Reshaping a minibinder against a YlxR family protein

The target is a YlxR family protein from Bacillota, or possibly one domain of it. Its site is a mostly helical surface that mixes nonpolar and charged side chains. The structures and rankings here all come from prediction, and none from experiment.

Target sequence: MKKPVVRTCIACRQEKEKKQMLRIVRDKDGNIKLDFTGKASGRGAYICDDPACIEKCVRHKLIGRALNAPVSDEVYEYIAKEYAKSKN

Starting minibinder, 90 residues: GEEEEEEEYEAKLKELRKGNIVYSVLEEEVVRQLAKKKKVSKVEERKIIIAVIEDFKRTHPNISFAEFIKNMKKYVRDFLSKNGYAYLLQ

A model of the two together, with the target as the first chain:
Amino acid sequence: MKKPVVRTCIACRQEKEKKQMLRIVRDKDGNIKLDFTGKASGRGAYICDDPACIEKCVRHKLIGRALNAPVSDEVYEYIAKEYAKSKN
Amino acid sequence: GEEEEEEEYEAKLKELRKGNIVYSVLEEEVVRQLAKKKKVSKVEERKIIIAVIEDFKRTHPNISFAEFIKNMKKYVRDFLSKNGYAYLLQ
């Protein structure tokens, strides 16, 4: 039996199957993106596909710590907008 | 004039965006719903966005992000319909 690949959510700190998570990646140009493919190059962090985790991430600015890089408020607005767009 | 008015509304929007992350998302949704018509000036678009955000702030001060995501599209559409902007939704 194959074991599922799991990752830890930066917001709730629970382990979940990677395929059920959203990946936040910083590309080579320094841009932060939601990576829906899982194949984008760069350092990544994972977050549950759950609006509560997104809200905590934005409120507590968790991406900068997870990616060890400064992350502007505009990036958090982008993340919230992209998440909302993906759910509508 | 109209240039001064446009700058005033943009400054207001910039300040509103600081208040809550959901306001930027509301702005984007209003723009998306209005984008089907080319008749809306930038000044009018900004006035509508401000009106939506201020109404939402007054009527949903404690909404969770989850409830916001579930309801935002309908809320914006209902606001536009109820406030005389239904003709912009076609």
């Amino acid at each position: 039996m194959k074991k599922p690949v799991v990752r830890t959510c930066i917001a709730c700190r629970q382990e979940k199957e990677k395929k059920q998570m959203l990946r936040i990646v910083r590309d080579k140009d320094g841009n932060i993106k939601l990576d829906f493919t899982g194949k984008a190059s760069g350092r990544g962090a994972y977050i549950c596909d759950d609006p509560a985790c997104i809200e905590k991430c934005v409120r507590h600015k968790l991406i900068g710590r997870a990616l060890n890089a400064p992350v502007s408020d505009e990036v958090y607005e982008y993340i919230a907008k992209e998440y909302a767009k993906s759910k509508n | 004039g109209e240039e001064e008015e446009e700058e005033e509304y943009e400054a207001k929007l910039k300040e509103l965006r600081k208040g809550n992350i959901v306001y930027s998302v509301l702005e984007e949704e209003v723009v998306r719903q209005l984008a089907k018509k080319k008749k809306v000036s930038k000044v009018e678009e900004r006035k509508i966005i401000i009106a939506v955000i201020e109404d939402f702030k007054r009527t949903h001060p404690n909404i969770s992000f989850a409830e916001f995501i579930k309801n935002m599209k309908k809320y914006v559409r209902d606001f536009l319909s109820k406030n005389g902007y239904a003709y912009l939704l076609q």

Binder helix 2 faces target Val58, Glu77, Ala80 and Lys81, while helix 4 faces target Pro51, Ile54, Glu55, Tyr83, Ala84 and Lys87. Each mutant of the binder is made from the best design so far, called the reference, and compared with it.

Changing Ser24 to Ile in helix 2 ranks the binder far higher. Serine hydrogen bonds to target Glu77, whereas isoleucine lies against both Glu77 and Lys81, probably covering the nonpolar stems of these charged side chains. Binder Arg17 also gains a salt bridge to target Glu77. This mutant becomes the reference.

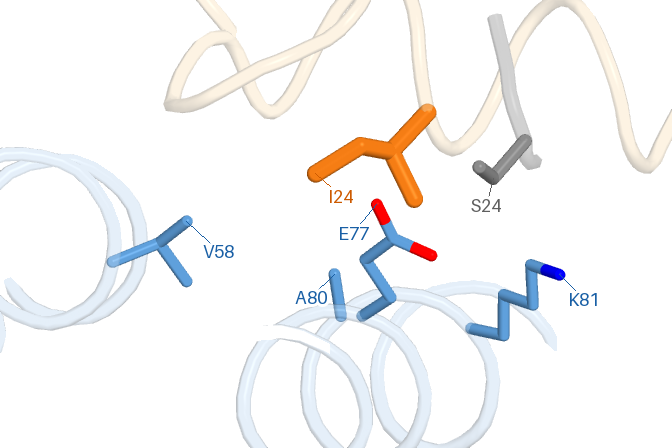
Ser24 to Ile near target Glu77 and Lys81, with the old side chain gray, the new one orange and target residues blue. Dashes in these pictures mark polar contacts in a single prediction; a bond that most other predictions lack is treated as absent in the text.

Together, Glu28 to Asp, Gln33 to Ile and Met72 to Lys rank higher. The shorter Asp28 still touches target Lys81 but loses the salt bridge, and position 72 trades target Asn88 for Ala84. Position 33 has no lasting contact either way. No single substitution can take the credit, and all three carry forward.

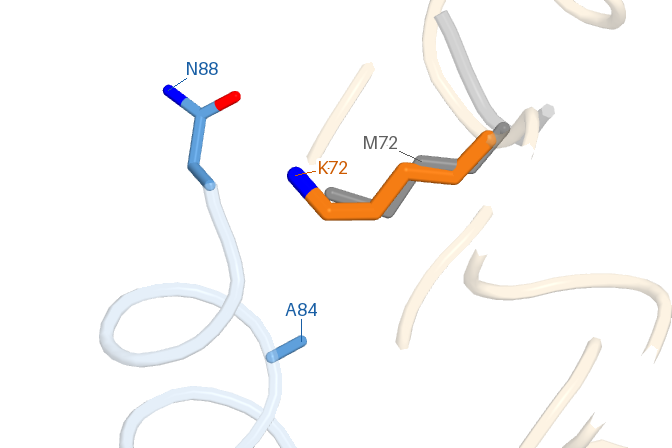
Met72 to Lys beside target Ala84 and Asn88.

With Asn20 to Ser and Ile21 to Ala, the design ranks higher. Ile21 reaches target Ile54, Glu55, Val58 and Ala80, while alanine keeps only Val58, which the loop residue Ser20 now grazes. Binder Ile24 gains target Ala80, so a smaller neighbor may let helix 2 settle more comfortably. Both substitutions join the reference.

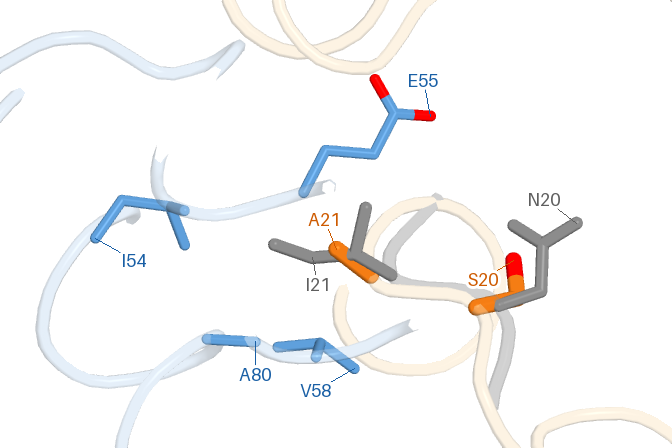
Ile21 to Ala and Asn20 to Ser near target Ile54, Glu55, Val58 and Ala80.

The mutant combining Val25 to Trp, Ser64 to His and Phe65 to Ala ranks far lower and has no reliable placement. In the reference, Phe65 sits among target Pro51, Ile54, Glu55 and Tyr83, and Val25 meets target Ala80 and Ala84. Emptying the first spot or crowding the second could each be responsible.

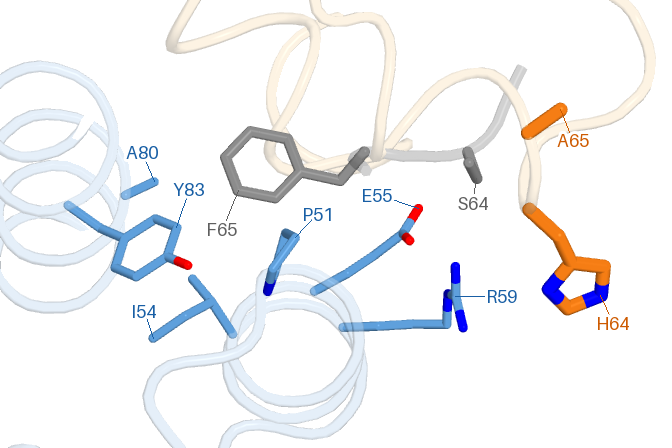
Phe65 to Ala and Ser64 to His, overlaid on the reference pose near target Pro51, Glu55 and Tyr83.

Gly19 to Val with Ala21 to Gly ranks far lower. Position 19 stops brushing target Val58 and Arg59, position 21 leaves Val58, and binder Arg17 loses its salt bridge. Glycine has no methyl group to offer and may also loosen the start of helix 2.

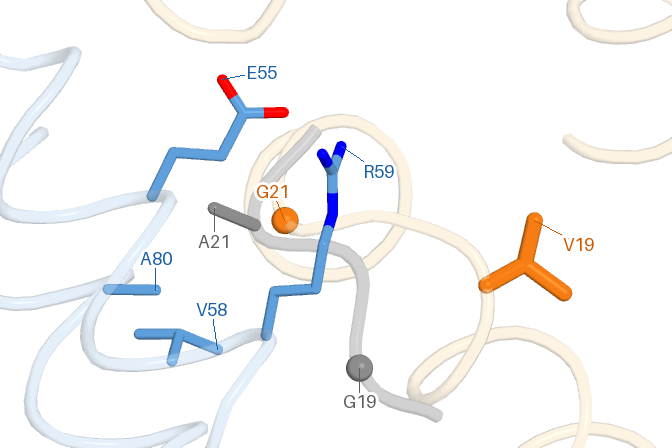
Ala21 to Gly and Gly19 to Val beside target Val58 and Arg59.

Arg17 to Leu plus Lys72 to Arg leaves the ranking about level. Leucine gives up the salt bridge to target Glu77, but binder Lys14 takes it over, binder Glu27 pairs with target Lys81, and Arg72 hydrogen bonds to the backbone of target Ala84. These gains may offset the loss. The reference stays.

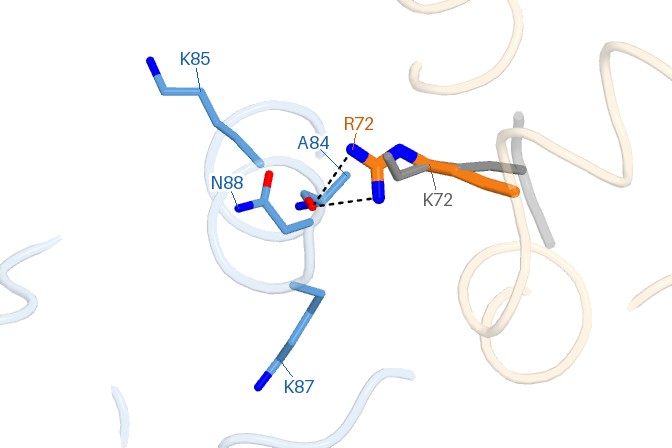
Lys72 to Arg near target Ala84 and Asn88.

Pairing Ala21 to Gly with Asp28 to Asn puts the binder far lower, with its position uncertain. The substitutions remove the methyl group touching target Val58 and the negative charge beside target Lys81. Glycine is again a suspect, though not an isolated one.

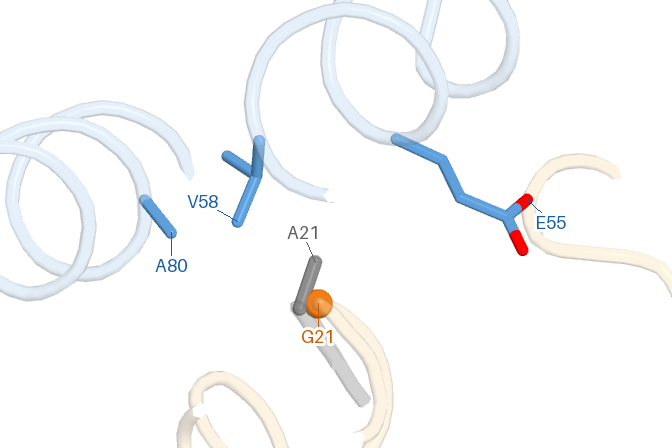
Ala21 to Gly near target Glu55, Val58 and Ala80.

A mutant carrying Val22 to Ile, Ser64 to Thr and Phe65 to Pro ranks far lower and yields no convincing complex. Val22 and Ser64 only skim target Glu55, so proline seems the likeliest cause. It removes the aromatic ring and, lacking an amide hydrogen, may disrupt the backbone hydrogen bond between Phe65 and that glutamate.

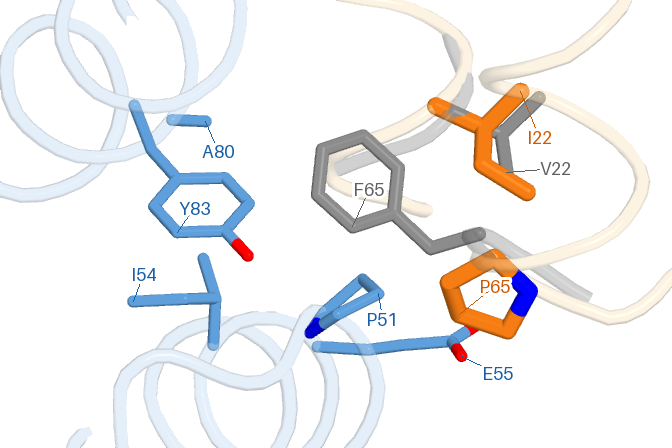
Phe65 to Pro and Val22 to Ile, overlaid on the reference pose near target Ile54, Glu55 and Tyr83.

On its own, Ile69 to Asn ranks far lower. Isoleucine in helix 4 rests against target Pro51, Tyr83 and Lys87, whereas the mutant cannot be placed with confidence. Asparagine is similar in size but polar, suggesting that this patch needs a nonpolar partner.

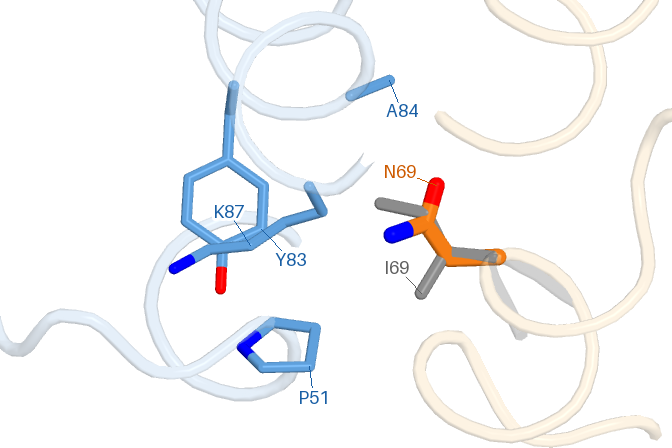
Ile69 to Asn, overlaid on the reference pose near target Pro51, Tyr83 and Lys87.

Lys73 to Gly sends the ranking far lower. The hydrogen bond to target Asn88 disappears, the binder shifts, and its Arg17 parts from target Glu77. The cost may come from the missing bond, from glycine weakening helix 4, or from both.

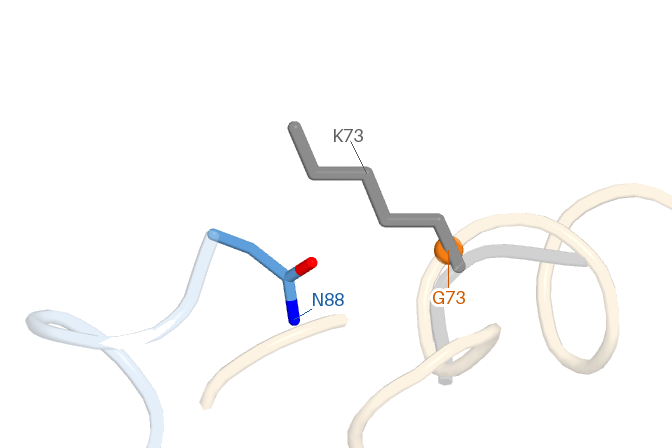
Lys73 to Gly beside target Asn88.

After Arg32 to Ser, Ile69 to Val and Lys72 to Leu, the rank is essentially unchanged. Ser32 drops a contact with target Lys85, along with a close pairing of positive charges. Val69 keeps target Pro51, meets Ala84 and makes a backbone hydrogen bond with Asn88, which binder Leu72 also touches. A smaller nonpolar residue thus seems acceptable at 69 in this company, but none of the three is kept.

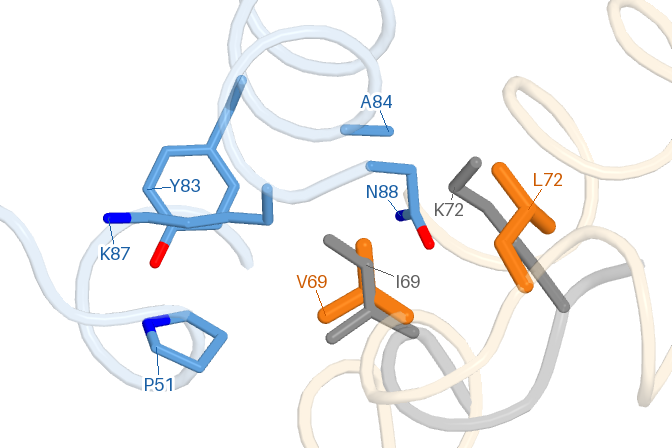
Ile69 to Val and Lys72 to Leu near target Pro51, Ala84 and Asn88.

Ala21 to Gly alongside Ile24 to Leu ranks far lower, leaving no dependable pose. Leucine may fit target Glu77, Ala80 and Lys81 less well than isoleucine does, but the glycine shared with earlier low-ranking mutants could be enough to explain the fall.

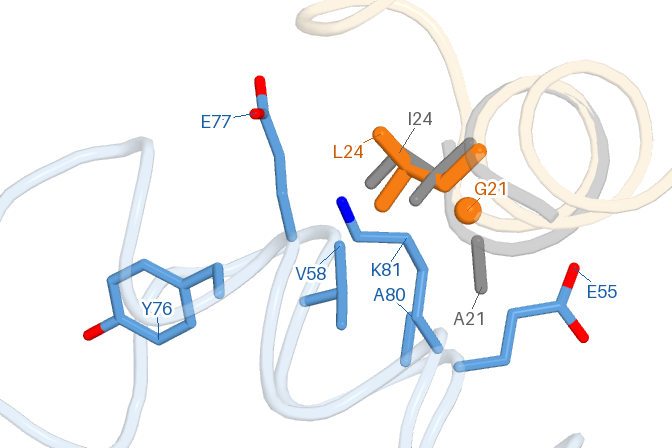
Ile24 to Leu and Ala21 to Gly, overlaid on the reference pose near target Val58, Glu77 and Lys81.

With Ser64 to Asn and Ile69 to Glu, the mutant ranks far lower and its placement is unresolved. Ser64 is peripheral, so the more plausible problem is a carboxylate where isoleucine covers target Pro51 and Tyr83, even with target Lys87 nearby.

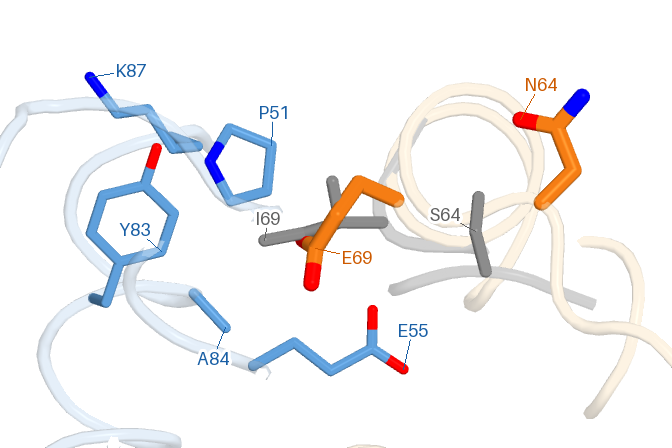
Ile69 to Glu and Ser64 to Asn, overlaid on the reference pose near target Pro51, Glu55 and Tyr83.

The combination of Val25 to Tyr, Phe65 to His and Lys72 to Ala ranks far lower. No trustworthy pose emerges to separate the causes. Tyrosine adds bulk opposite target Ala80 and Ala84, histidine offers target Ile54 and Tyr83 a smaller, more polar ring, and alanine shortens the reach toward target Ala84.

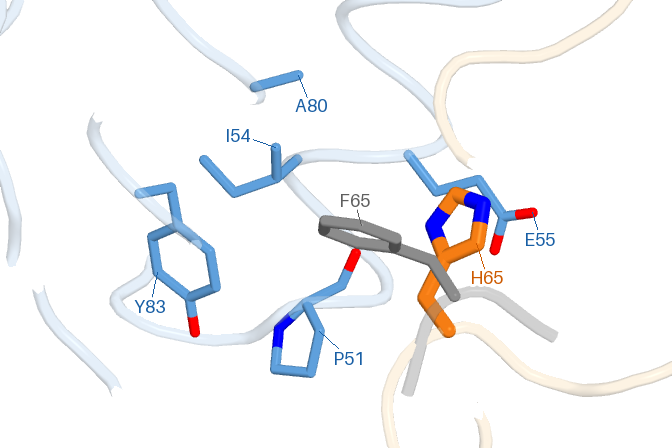
Phe65 to His, overlaid on the reference pose near target Pro51, Ile54 and Tyr83.

Switching Ile69 to Arg ranks the design far lower, with no well-defined complex. A long, charged side chain apparently suits the rings of target Pro51 and Tyr83 no better than asparagine does, perhaps because burying polar groups strips them of water.

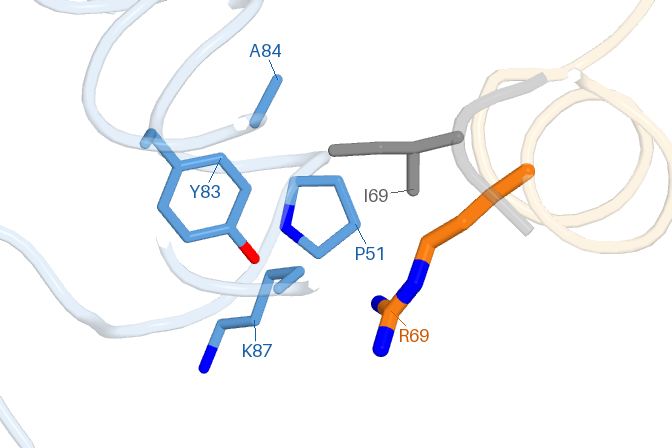
Ile69 to Arg near target Pro51, Tyr83 and Lys87.

Made together, Ala21 to Ile, Val25 to Trp and Arg32 to Val rank far lower. Ile21 recovers its earlier contacts, Trp25 reaches target Pro51, Tyr83 and Ala84 and hydrogen bonds to the backbone of Ala80, and Val32 leaves target Lys85 to graze Asn88. Yet the binder moves, its Arg17 loses the salt bridge, and its Phe65 loses target Ile54. Added bulk appears to make new contacts at the expense of the overall fit.

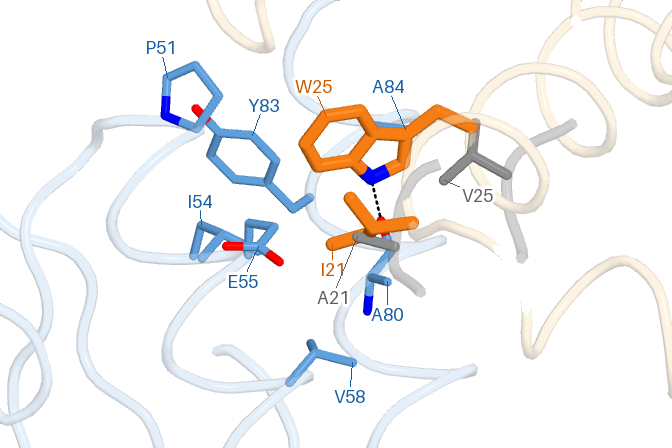
Val25 to Trp and Ala21 to Ile near target Val58, Ala80, Tyr83 and Ala84.

Val25 to Arg, Phe65 to Ile and Lys72 to His give a mutant that ranks far lower and lacks a clear placement. Arginine brings charge and bulk toward target Ala80 and Ala84, and isoleucine may not fill the space left by the phenyl ring. The part histidine plays is unknown.

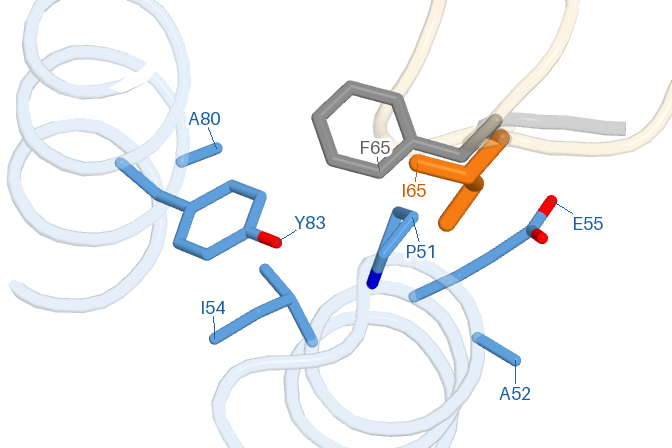
Phe65 to Ile, overlaid on the reference pose near target Pro51, Ile54 and Tyr83.

The best design is the reference established by the third mutant, carrying Asn20 to Ser, Ile21 to Ala, Ser24 to Ile, Glu28 to Asp, Gln33 to Ile and Met72 to Lys. It ranks far higher than the start, and its interface is predicted with confidence.

Final sequence: GEEEEEEEYEAKLKELRKGSAVYIVLEDEVVRILAKKKKVSKVEERKIIIAVIEDFKRTHPNISFAEFIKNKKKYVRDFLSKNGYAYLLQ

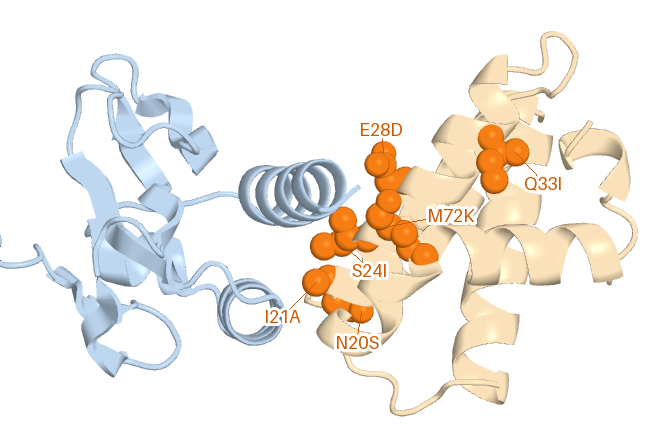
The final complex, with the target pale blue, the binder pale orange and side chains that differ from the start as orange spheres.

Against this target, the predictions favor a closely fitted nonpolar face on two binder helices. On helix 2, that means isoleucine at 24 against target Glu77, Ala80 and Lys81, the clearest single gain. Alanine at 21 against target Val58 and valine at 25 over target Ala80 and Ala84 also appear suitable, on the evidence of combined substitutions. On helix 4, position 69 favors a branched nonpolar residue near target Pro51, and every mutant replacing Phe65 ranks far lower, though each carries other changes.

At the edges, the predictions favor keeping Lys73 by target Asn88 and probably a positive partner for target Glu77, while binder positions 32 and 72 allow some variety. They disfavor polar or charged residues at 69 and glycine at 73, and, less certainly, glycine at 21 and bulky side chains at 25.